A binder for the small subunit of assimilatory nitrite reductase (NAD(P)H) from Cellvibrionaceae faced a mixed chemical problem. The site combined loops bearing proline, leucine and alanine with strands whose backbone could form hydrogen bonds, and charged side chains lay among them. Covering such a surface meant displacing water from greasy groups without leaving polar ones short of partners.

The target sequence: MSDLNWETVCDASDLLPEIGARALLGKDQVAMFRIKDKLFAVNAIDPFTNAAVLARGIVGSLKNQIVVASPLLKQHFNLETGSCLEDETVSIKTYAIRENDGKIQLALK

The starting design, an 83-residue minibinder: QRFKDVEKALYLLLGGESEEKIEKYFNKFKKEYGKDVSIIEFVKLYTEAETEIVKKKKVLSPADYTDEEIEKILDEVIKRLKQ

Backbone model:
Amino acid sequence: MSDLNWETVCDASDLLPEIGARALLGKDQVAMFRIKDKLFAVNAIDPFTNAAVLARGIVGSLKNQIVVASPLLKQHFNLETGSCLEDETVSIKTYAIRENDGKIQLALK
Amino acid sequence: QRFKDVEKALYLLLGGESEEKIEKYFNKFKKEYGKDVSIIEFVKLYTEAETEIVKKKKVLSPADYTDEEIEKILDEVIKRLKQ
Repeated sequence: MSDLNWETVCDASDLLPEIGARALLGKDQVAMFRIKDKLFAVNAIDPFTNAAVLARGIVGSLKNQIVVASPLLKQHFNLETGSCLEDETVSIKTYAIRENDGKIQLALK
Repeated sequence: QRFKDVEKALYLLLGGESEEKIEKYFNKFKKEYGKDVSIIEFVKLYTEAETEIVKKKKVLSPADYTDEEIEKILDEVIKRLKQ
């Protein structure tokens, strides 16, 4: 297992259940989510609008996938894979995320 | 209904704020720019300005913004719209 370059971005308490938060990781804007004690991190930019809105998206379950819906055009992105449910040719980058010593940490994969 | 898209954009962007505060920001936009903007264009400009103005915060959550920060973001959006 390769070592990741972890960056601390916030306190664990800053990431509320099912309410996304946006963090900066280098040049990337990352949308982070806590859902049933699991953490997910995807690129914050909605590729259909090029707006960094996915942290404001509604999370849920669709076709047995954990997803976020873009608040603008409503496409759903799988929070584990980044794949768009409505268009299989579209995906968004995912990131490593963990809770360590009361902090949320992100890494490029 | 004039400014319908900007109004929707502000509710999307500032969903954690009171209706009174959202109305204040909406009225500021109407007064200072005076034209509607598509929801996609407004949200794109807002989130770009948001990133630049509050980049000292590693995590950006609307609930953590001060009124001054939101007004600076709106000022930058209006500036870019006039260019």

A script chose the changes, and each mutant was built on and compared with the best design so far, called the template. All structures and binding effects described here were computed, and would need confirming by experiment.

## Mutant 1: V43A, V54L

With V43A and V54L, the modelled interface improved. In the binder's third helix, Ala43 kept valine's contact with target Leu72, while loop position 54 had no lasting contact before or after. Binder Ile40 now reached target Leu73, binder Thr47 hydrogen-bonded to the backbone of target Ala52, and binder Thr51 rested against target Gln29. The smaller alanine may have let the helix settle closer, though it was not tested alone. Both changes entered the template.

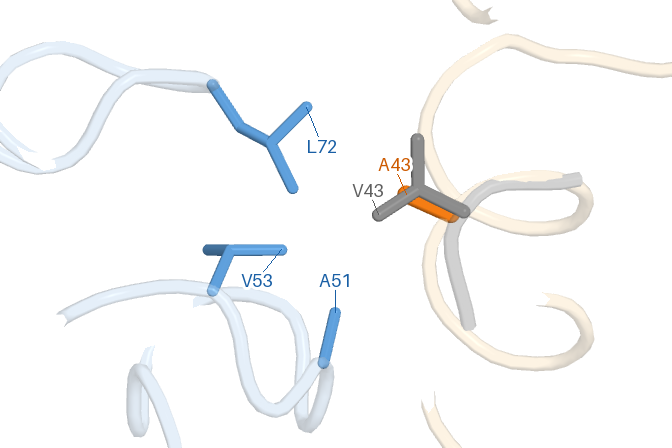
V43A beside target Ala51, Val53 and Leu72, with the old side chain gray, the new one orange and target residues blue. Here and below, any dashes link polar atoms that lie close in one sampled model; the text counts only contacts that most of the models share.

## Mutant 2: K58Q, P62A

The loop changes K58Q and P62A left the ranking about level. Binder Lys58 had only grazed the target in this template, whereas Gln58 lay against target Val9 and formed a backbone-to-backbone hydrogen bond with target Leu24. Ala62, however, gave up proline's contact with target Arg56. Gain and loss may have cancelled, and the template stayed.

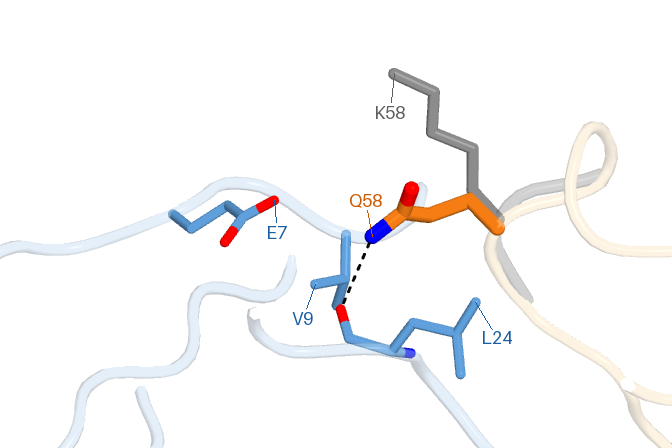
K58Q with target Glu7, Val9 and Leu24.

## Mutant 3: L12I, E17L

The mutant carrying L12I and E17L ranked higher and became the template. In the binder's first helix, Ile12 covered target Pro71 and Leu72 just as leucine had, and loop position 17 remained without a stable partner. Binder Lys44 even lost a contact with target Ala51. Isoleucine branches closer to the backbone and might have fitted this nonpolar patch better, but the contacts did not explain the gain.

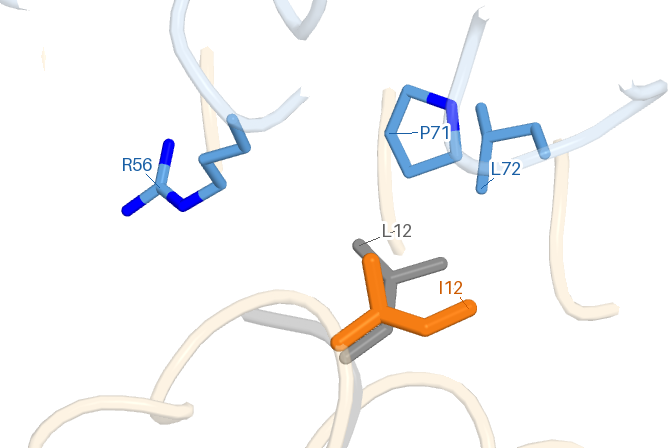
L12I near target Arg56, Pro71 and Leu72.

## Mutant 4: T47W, V59K

T47W with V59K was far inferior by the score, and the binder could not be placed reliably. In the template, Thr47 of the third helix had nestled against target Ala52, and Val59 in the following loop had covered target Val9 and Cys10. Tryptophan could have been too large for the first spot, or lysine too polar for the second.

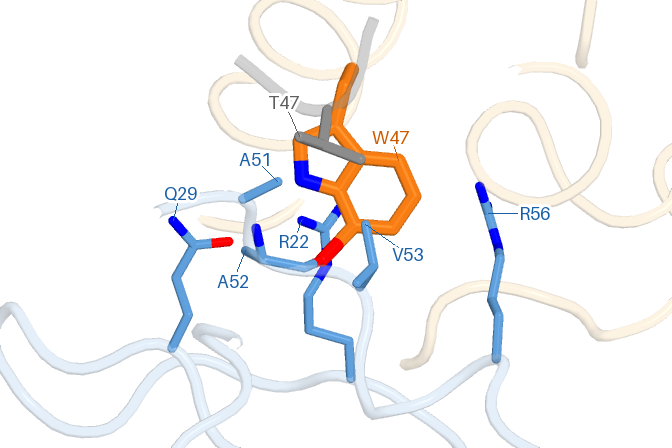
T47W among target Arg22, Gln29, Ala52 and Arg56.

## Mutant 5: L13H, L60V

Combining L13H and L60V made little difference to the score, and neither was kept. His13 in the first helix lost leucine's packing and backbone hydrogen bond with target Arg56, but the backbone of binder Ile12 picked up that arginine. In the loop, Val60 preserved the backbone bond to target Arg22. Binder Glu50 lost its salt bridge to Arg56, among other losses, perhaps offset by new contacts such as binder Ile39 against target Leu72.

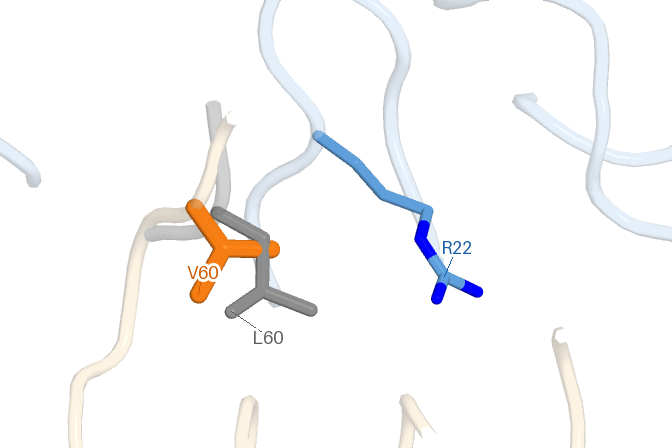
L60V next to target Arg22.

## Mutant 6: I40Y, V59E

The modelled interface deteriorated sharply with I40Y and V59E. Tyr40, in the third helix, retained contact with target Thr49 and Leu73 and added Leu72. Glu59 still touched target Cys10, but lost Val9 and brought its negative charge close to target Asp14. Repulsion in place of nonpolar packing was a plausible cause, although the bulkier tyrosine could have contributed.

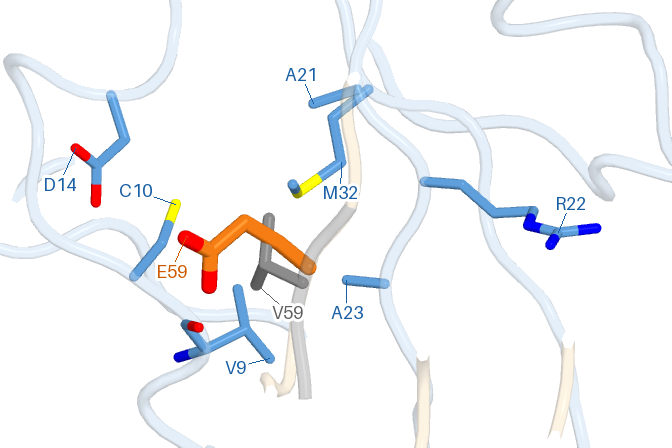
V59E with target Val9, Cys10, Asp14 and their neighbours.

## Mutant 7: I12A, L60I

I12A and L60I together ranked far lower. Ala12 reached target Pro71 but no longer Leu72, while Ile60 maintained the backbone bond to target Arg22. Along the binder's third helix, contacts with target Leu73 and Asn50 disappeared, as did the hydrogen bond to target Ala52. Shortening residue 12 may have removed support for the packing around it.

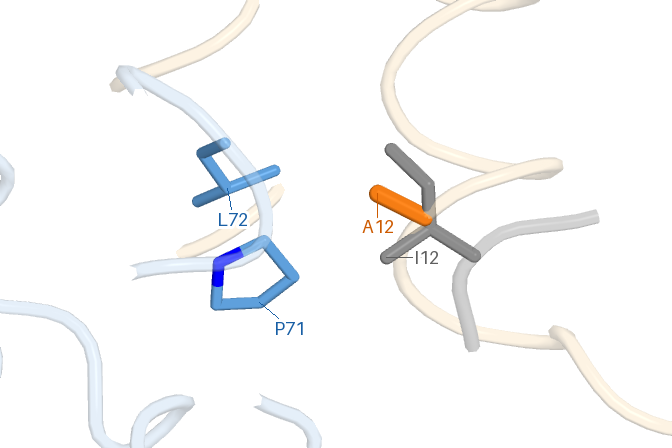
I12A beside target Pro71 and Leu72.

## Mutant 8: I40L, V59Q, L60Q

The triple change I40L, V59Q and L60Q was inferior by the score. Leu40 stayed on target Thr49 and traded Leu73 for Leu72, and Gln60 kept the backbone bond to target Arg22. Gln59 abandoned target Val9 and Cys10 and merely brushed Arg22, suggesting that even an uncharged polar group was a poor substitute for valine there.

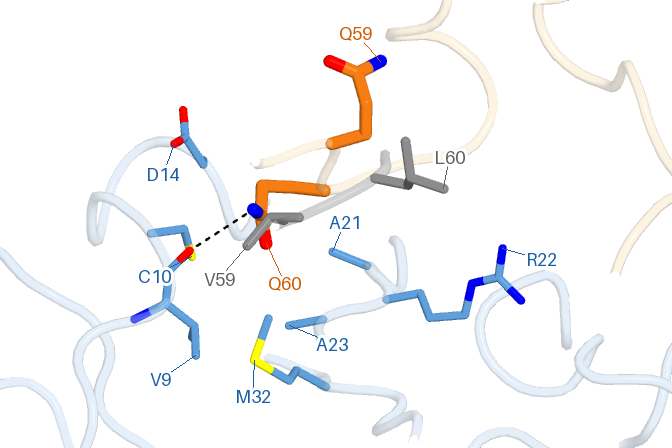
L60Q and V59Q near target Val9, Cys10, Asp14 and Arg22.

## Mutant 9: I12L, L14F

After I12L and L14F in the first helix, the modelled interface deteriorated greatly. The restored Leu12 made only glancing contact with target Arg56, Pro71 and Leu72, and position 14 had no steady partner either way. Leucine had packed against Pro71 and Leu72 in the starting design, so phenylalanine may have disturbed the helix indirectly. The size of the drop remained unexplained.

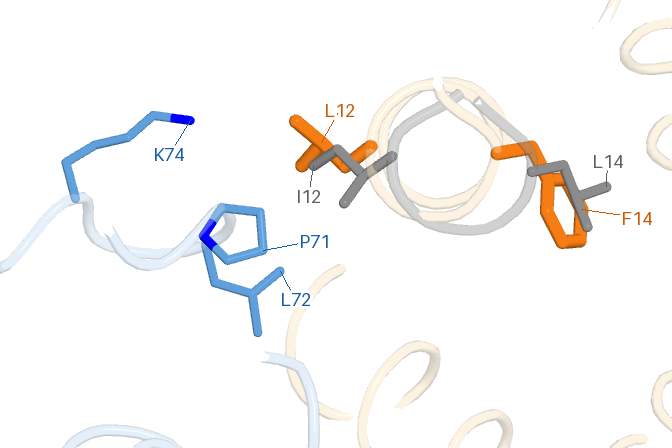
I12L and L14F with target Pro71, Leu72 and Lys74.

## Mutant 10: I12Q, Y65F

Pairing I12Q with Y65F gave a lower-ranking design. Gln12 hydrogen-bonded to the backbone of target Pro71 but surrendered isoleucine's packing against Pro71 and Leu72. In the binder's loop, Phe65 just skimmed target Arg56. A hydrogen bond that water could equally supply was probably a poor exchange for buried nonpolar surface.

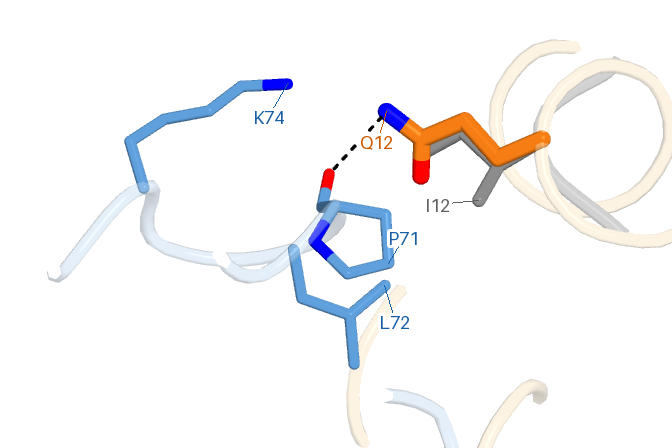
I12Q near target Pro71, Leu72 and Lys74.

## Mutant 11: I40N, T47F

The third-helix changes I40N and T47F ranked much lower and yielded no trustworthy arrangement of the complex. Asparagine put a polar group where Ile40 had met target Thr49 and Leu73, and phenylalanine put a ring where Thr47 had met target Ala52. As with tryptophan earlier, crowding at position 47 was a reasonable guess, but neither aromatic was tested alone.

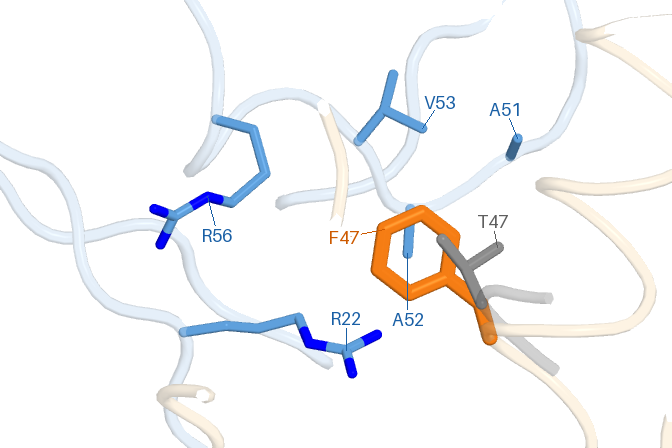
T47F among target Arg22, Ala51, Ala52, Val53 and Arg56.

## Mutant 12: L17E, E19D

With L17E and E19D, the score was essentially unchanged, and the template was retained. Neither loop position 17 nor position 19 in the second helix engaged the target, although binder Val59 gained a contact with target Met32. Because restoring Glu17 carried no evident cost, L12I looked the likelier source of the gain in mutant 3.

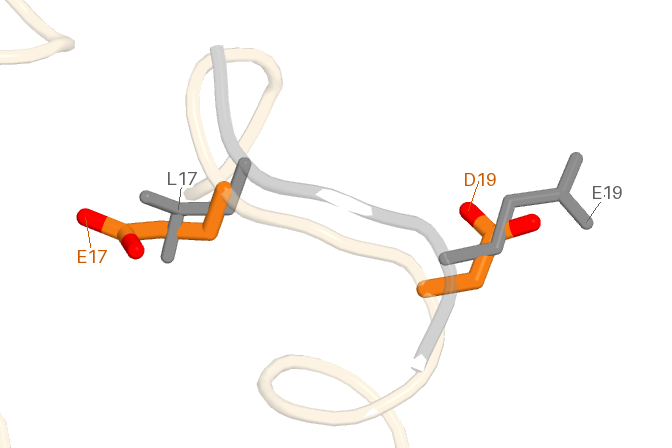
L17E and E19D, with no target residue near enough to be shown.

## Mutant 13: A43G, L60K

A43G plus L60K proved markedly inferior by the score. Lacking alanine's methyl group, Gly43 hardly reached target Leu72, and glycine also tends to destabilize helices. Lys60 lost the backbone bond to target Arg22, possibly because its positive charge was unwelcome beside arginine. Separate parts of the interface had thus loosened at once.

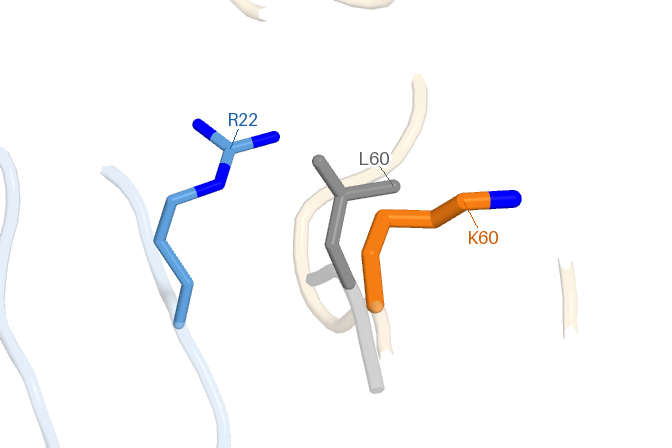
L60K next to target Arg22.

## Mutant 14: K55N, L60F, S61L

The loop changes K55N, L60F and S61L improved the modelled interface, and all were carried forward. Phe60 kept the backbone bond to target Arg22 and added packing against Arg22 and Leu24, plausibly because a flat ring suits both arginine and leucine surfaces. Leu61 met target Asp14, where serine had made no regular contact, while Asn55 let go of target Leu24.

Elsewhere, target Arg56 switched from binder Leu13 to the backbones of binder Ile12 and Gly15, and binder Thr47 lost its hydrogen bond to target Ala52. The added packing likely helped, but no single change could be credited.

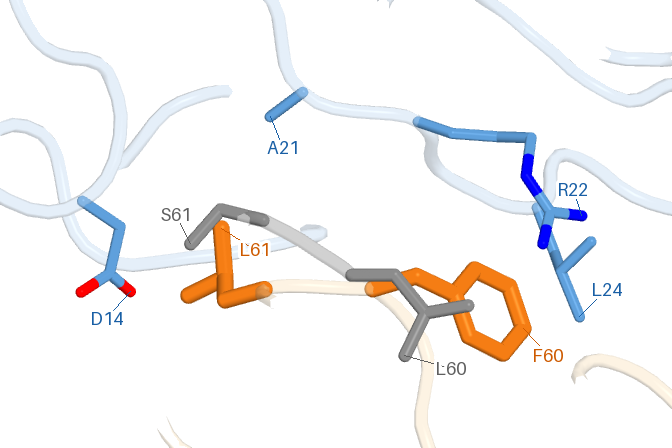
L60F and S61L with target Asp14, Ala21, Arg22 and Leu24.

## Mutant 15: L14D, K44L

Against the new template, L14D with K44L ranked far lower. Binder Lys44 had lain along target Asn50 and Ala51, whereas Leu44 contacted target Leu72 instead. Asp14 lost leucine's faint touch on target Arg56, which also lost its packing with binder Ile12 and its bond to binder Gly15. Lysine's polar tip may have suited the asparagine-bearing loop better, and aspartate may have unsettled the end of the first helix.

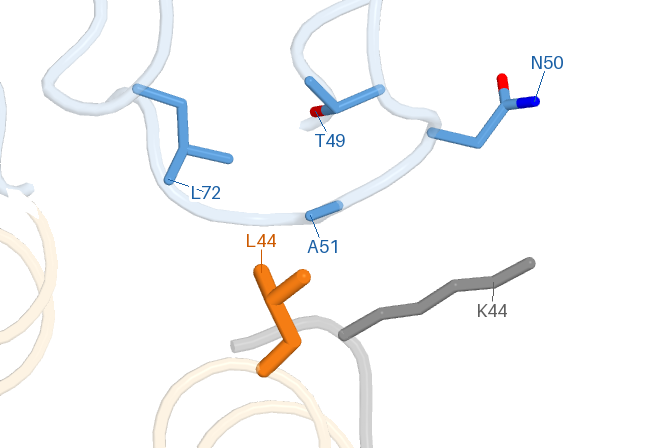
K44L near target Thr49, Asn50, Ala51 and Leu72.

## Mutant 16: A43S, E50R

A43S and E50R, both in the third helix, made the modelled interface deteriorate steeply. Ser43 still touched target Leu72, though it brought a hydroxyl to a greasy contact. Binder Glu50 had formed a salt bridge with target Arg22 in this template, and Arg50 replaced it with adjacent positive charges. Arg50 did pack against Arg22 and bond to the backbone of target Ala52, but these gains apparently could not compensate.

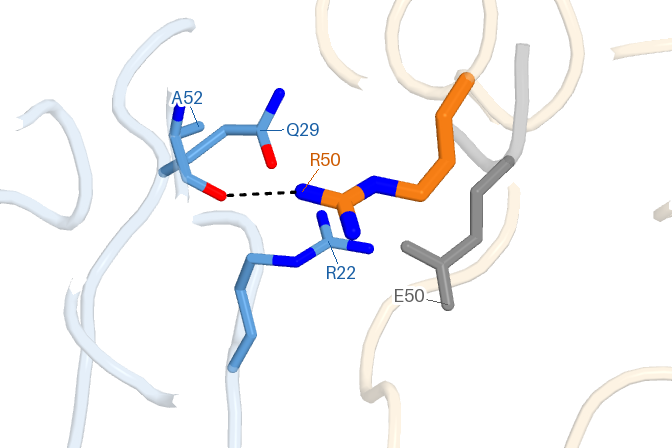
E50R with target Arg22, Gln29 and Ala52.

## Mutant 17: I39M, K44I, P62E

The mutant with I39M, K44I and P62E was greatly inferior by the score, and its position on the target was uncertain. Previously, binder Ile39 had contacted target Leu72, Lys44 had met target Asn50 and Ala51, and Pro62 had grazed target Arg56. Losing helix packing or proline's stiffening of the loop could have mattered, but there were no dependable new contacts to judge by.

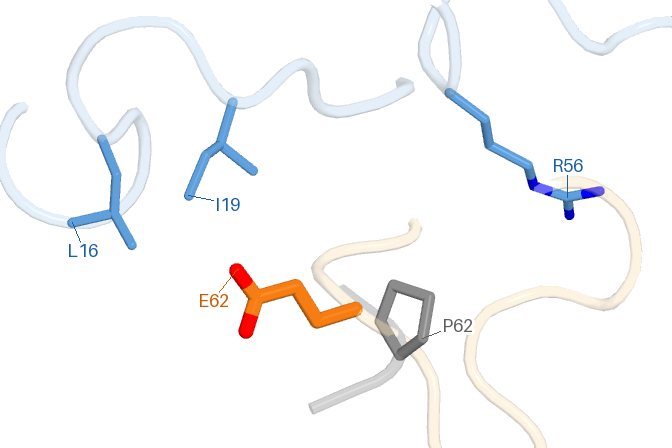
P62E near target Leu16, Ile19 and Arg56.

## Mutant 18: I12R, A43W, L61M

Introducing I12R, A43W and L61M sent the ranking much lower. Arg12 hydrogen-bonded with target Arg56, but left Pro71 and approached the like charge of target Lys74. Trp43 spread across target Val53, Arg56, Pro71 and Leu72, while binder Ile40 and Thr47 lost their packing with target Leu73 and Ala52, respectively. Met61 kept the contact with target Asp14. The large ring may have wedged the helix away, adding to the repulsion.

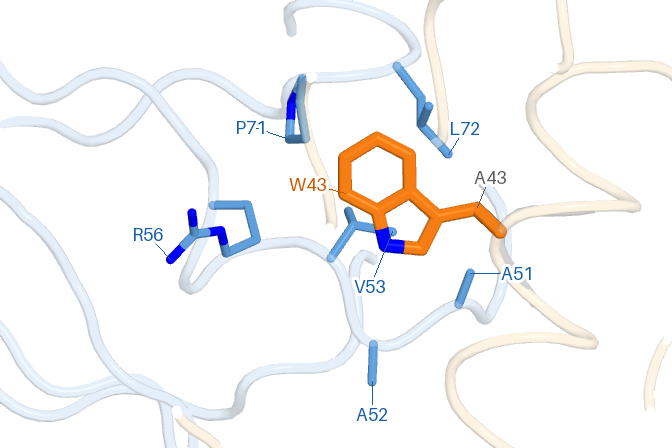
A43W among target Ala52, Val53, Arg56, Pro71 and Leu72.

## The resulting design

Mutant 14 was the best overall, carrying L12I, E17L, V43A, V54L, K55N, L60F and S61L. It ranked far higher than the starting design, and its interface was predicted with confidence.

Its sequence: QRFKDVEKALYILLGGLSEEKIEKYFNKFKKEYGKDVSIIEFAKLYTEAETEILNKKKVFLPADYTDEEIEKILDEVIKRLKQ

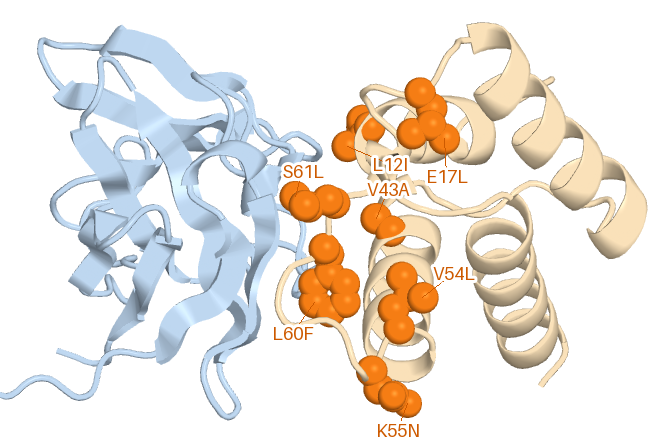
The whole final complex, with the target pale blue, the binder pale orange and side chains that differ from the start as orange spheres.

## What this target wanted

Because changes always came in groups, the preferences at single positions remained inferences. Around target Pro71, Leu72 and Leu73, the predictions favored nonpolar side chains of fitting size: isoleucine at binder positions 12, 39 and 40, and alanine at 43. Beside target Asn50 to Ala52, they favored binder Lys44 and a compact Thr47, whose hydrogen bond appeared dispensable. Target Arg56 was held by backbone groups near the end of the first helix, and target Arg22 by binder Glu50 and Thr51.

Along the target's strands, the favored loop made backbone hydrogen bonds from positions 58 and 60. Its Lys58 paired with target Glu7, Val59 lay on target Cys10, Phe60 covered target Arg22 and Leu24, and Leu61 touched target Asp14.

The predictions disfavored designs with polar residues at 12 or 59, alanine at 12, glycine, serine or tryptophan at 43, branched nonpolar residues at 44, or aromatic rings at 47. They also argued against placing like charges beside target Asp14, Arg22 or Lys74, even in mutants that gained other contacts.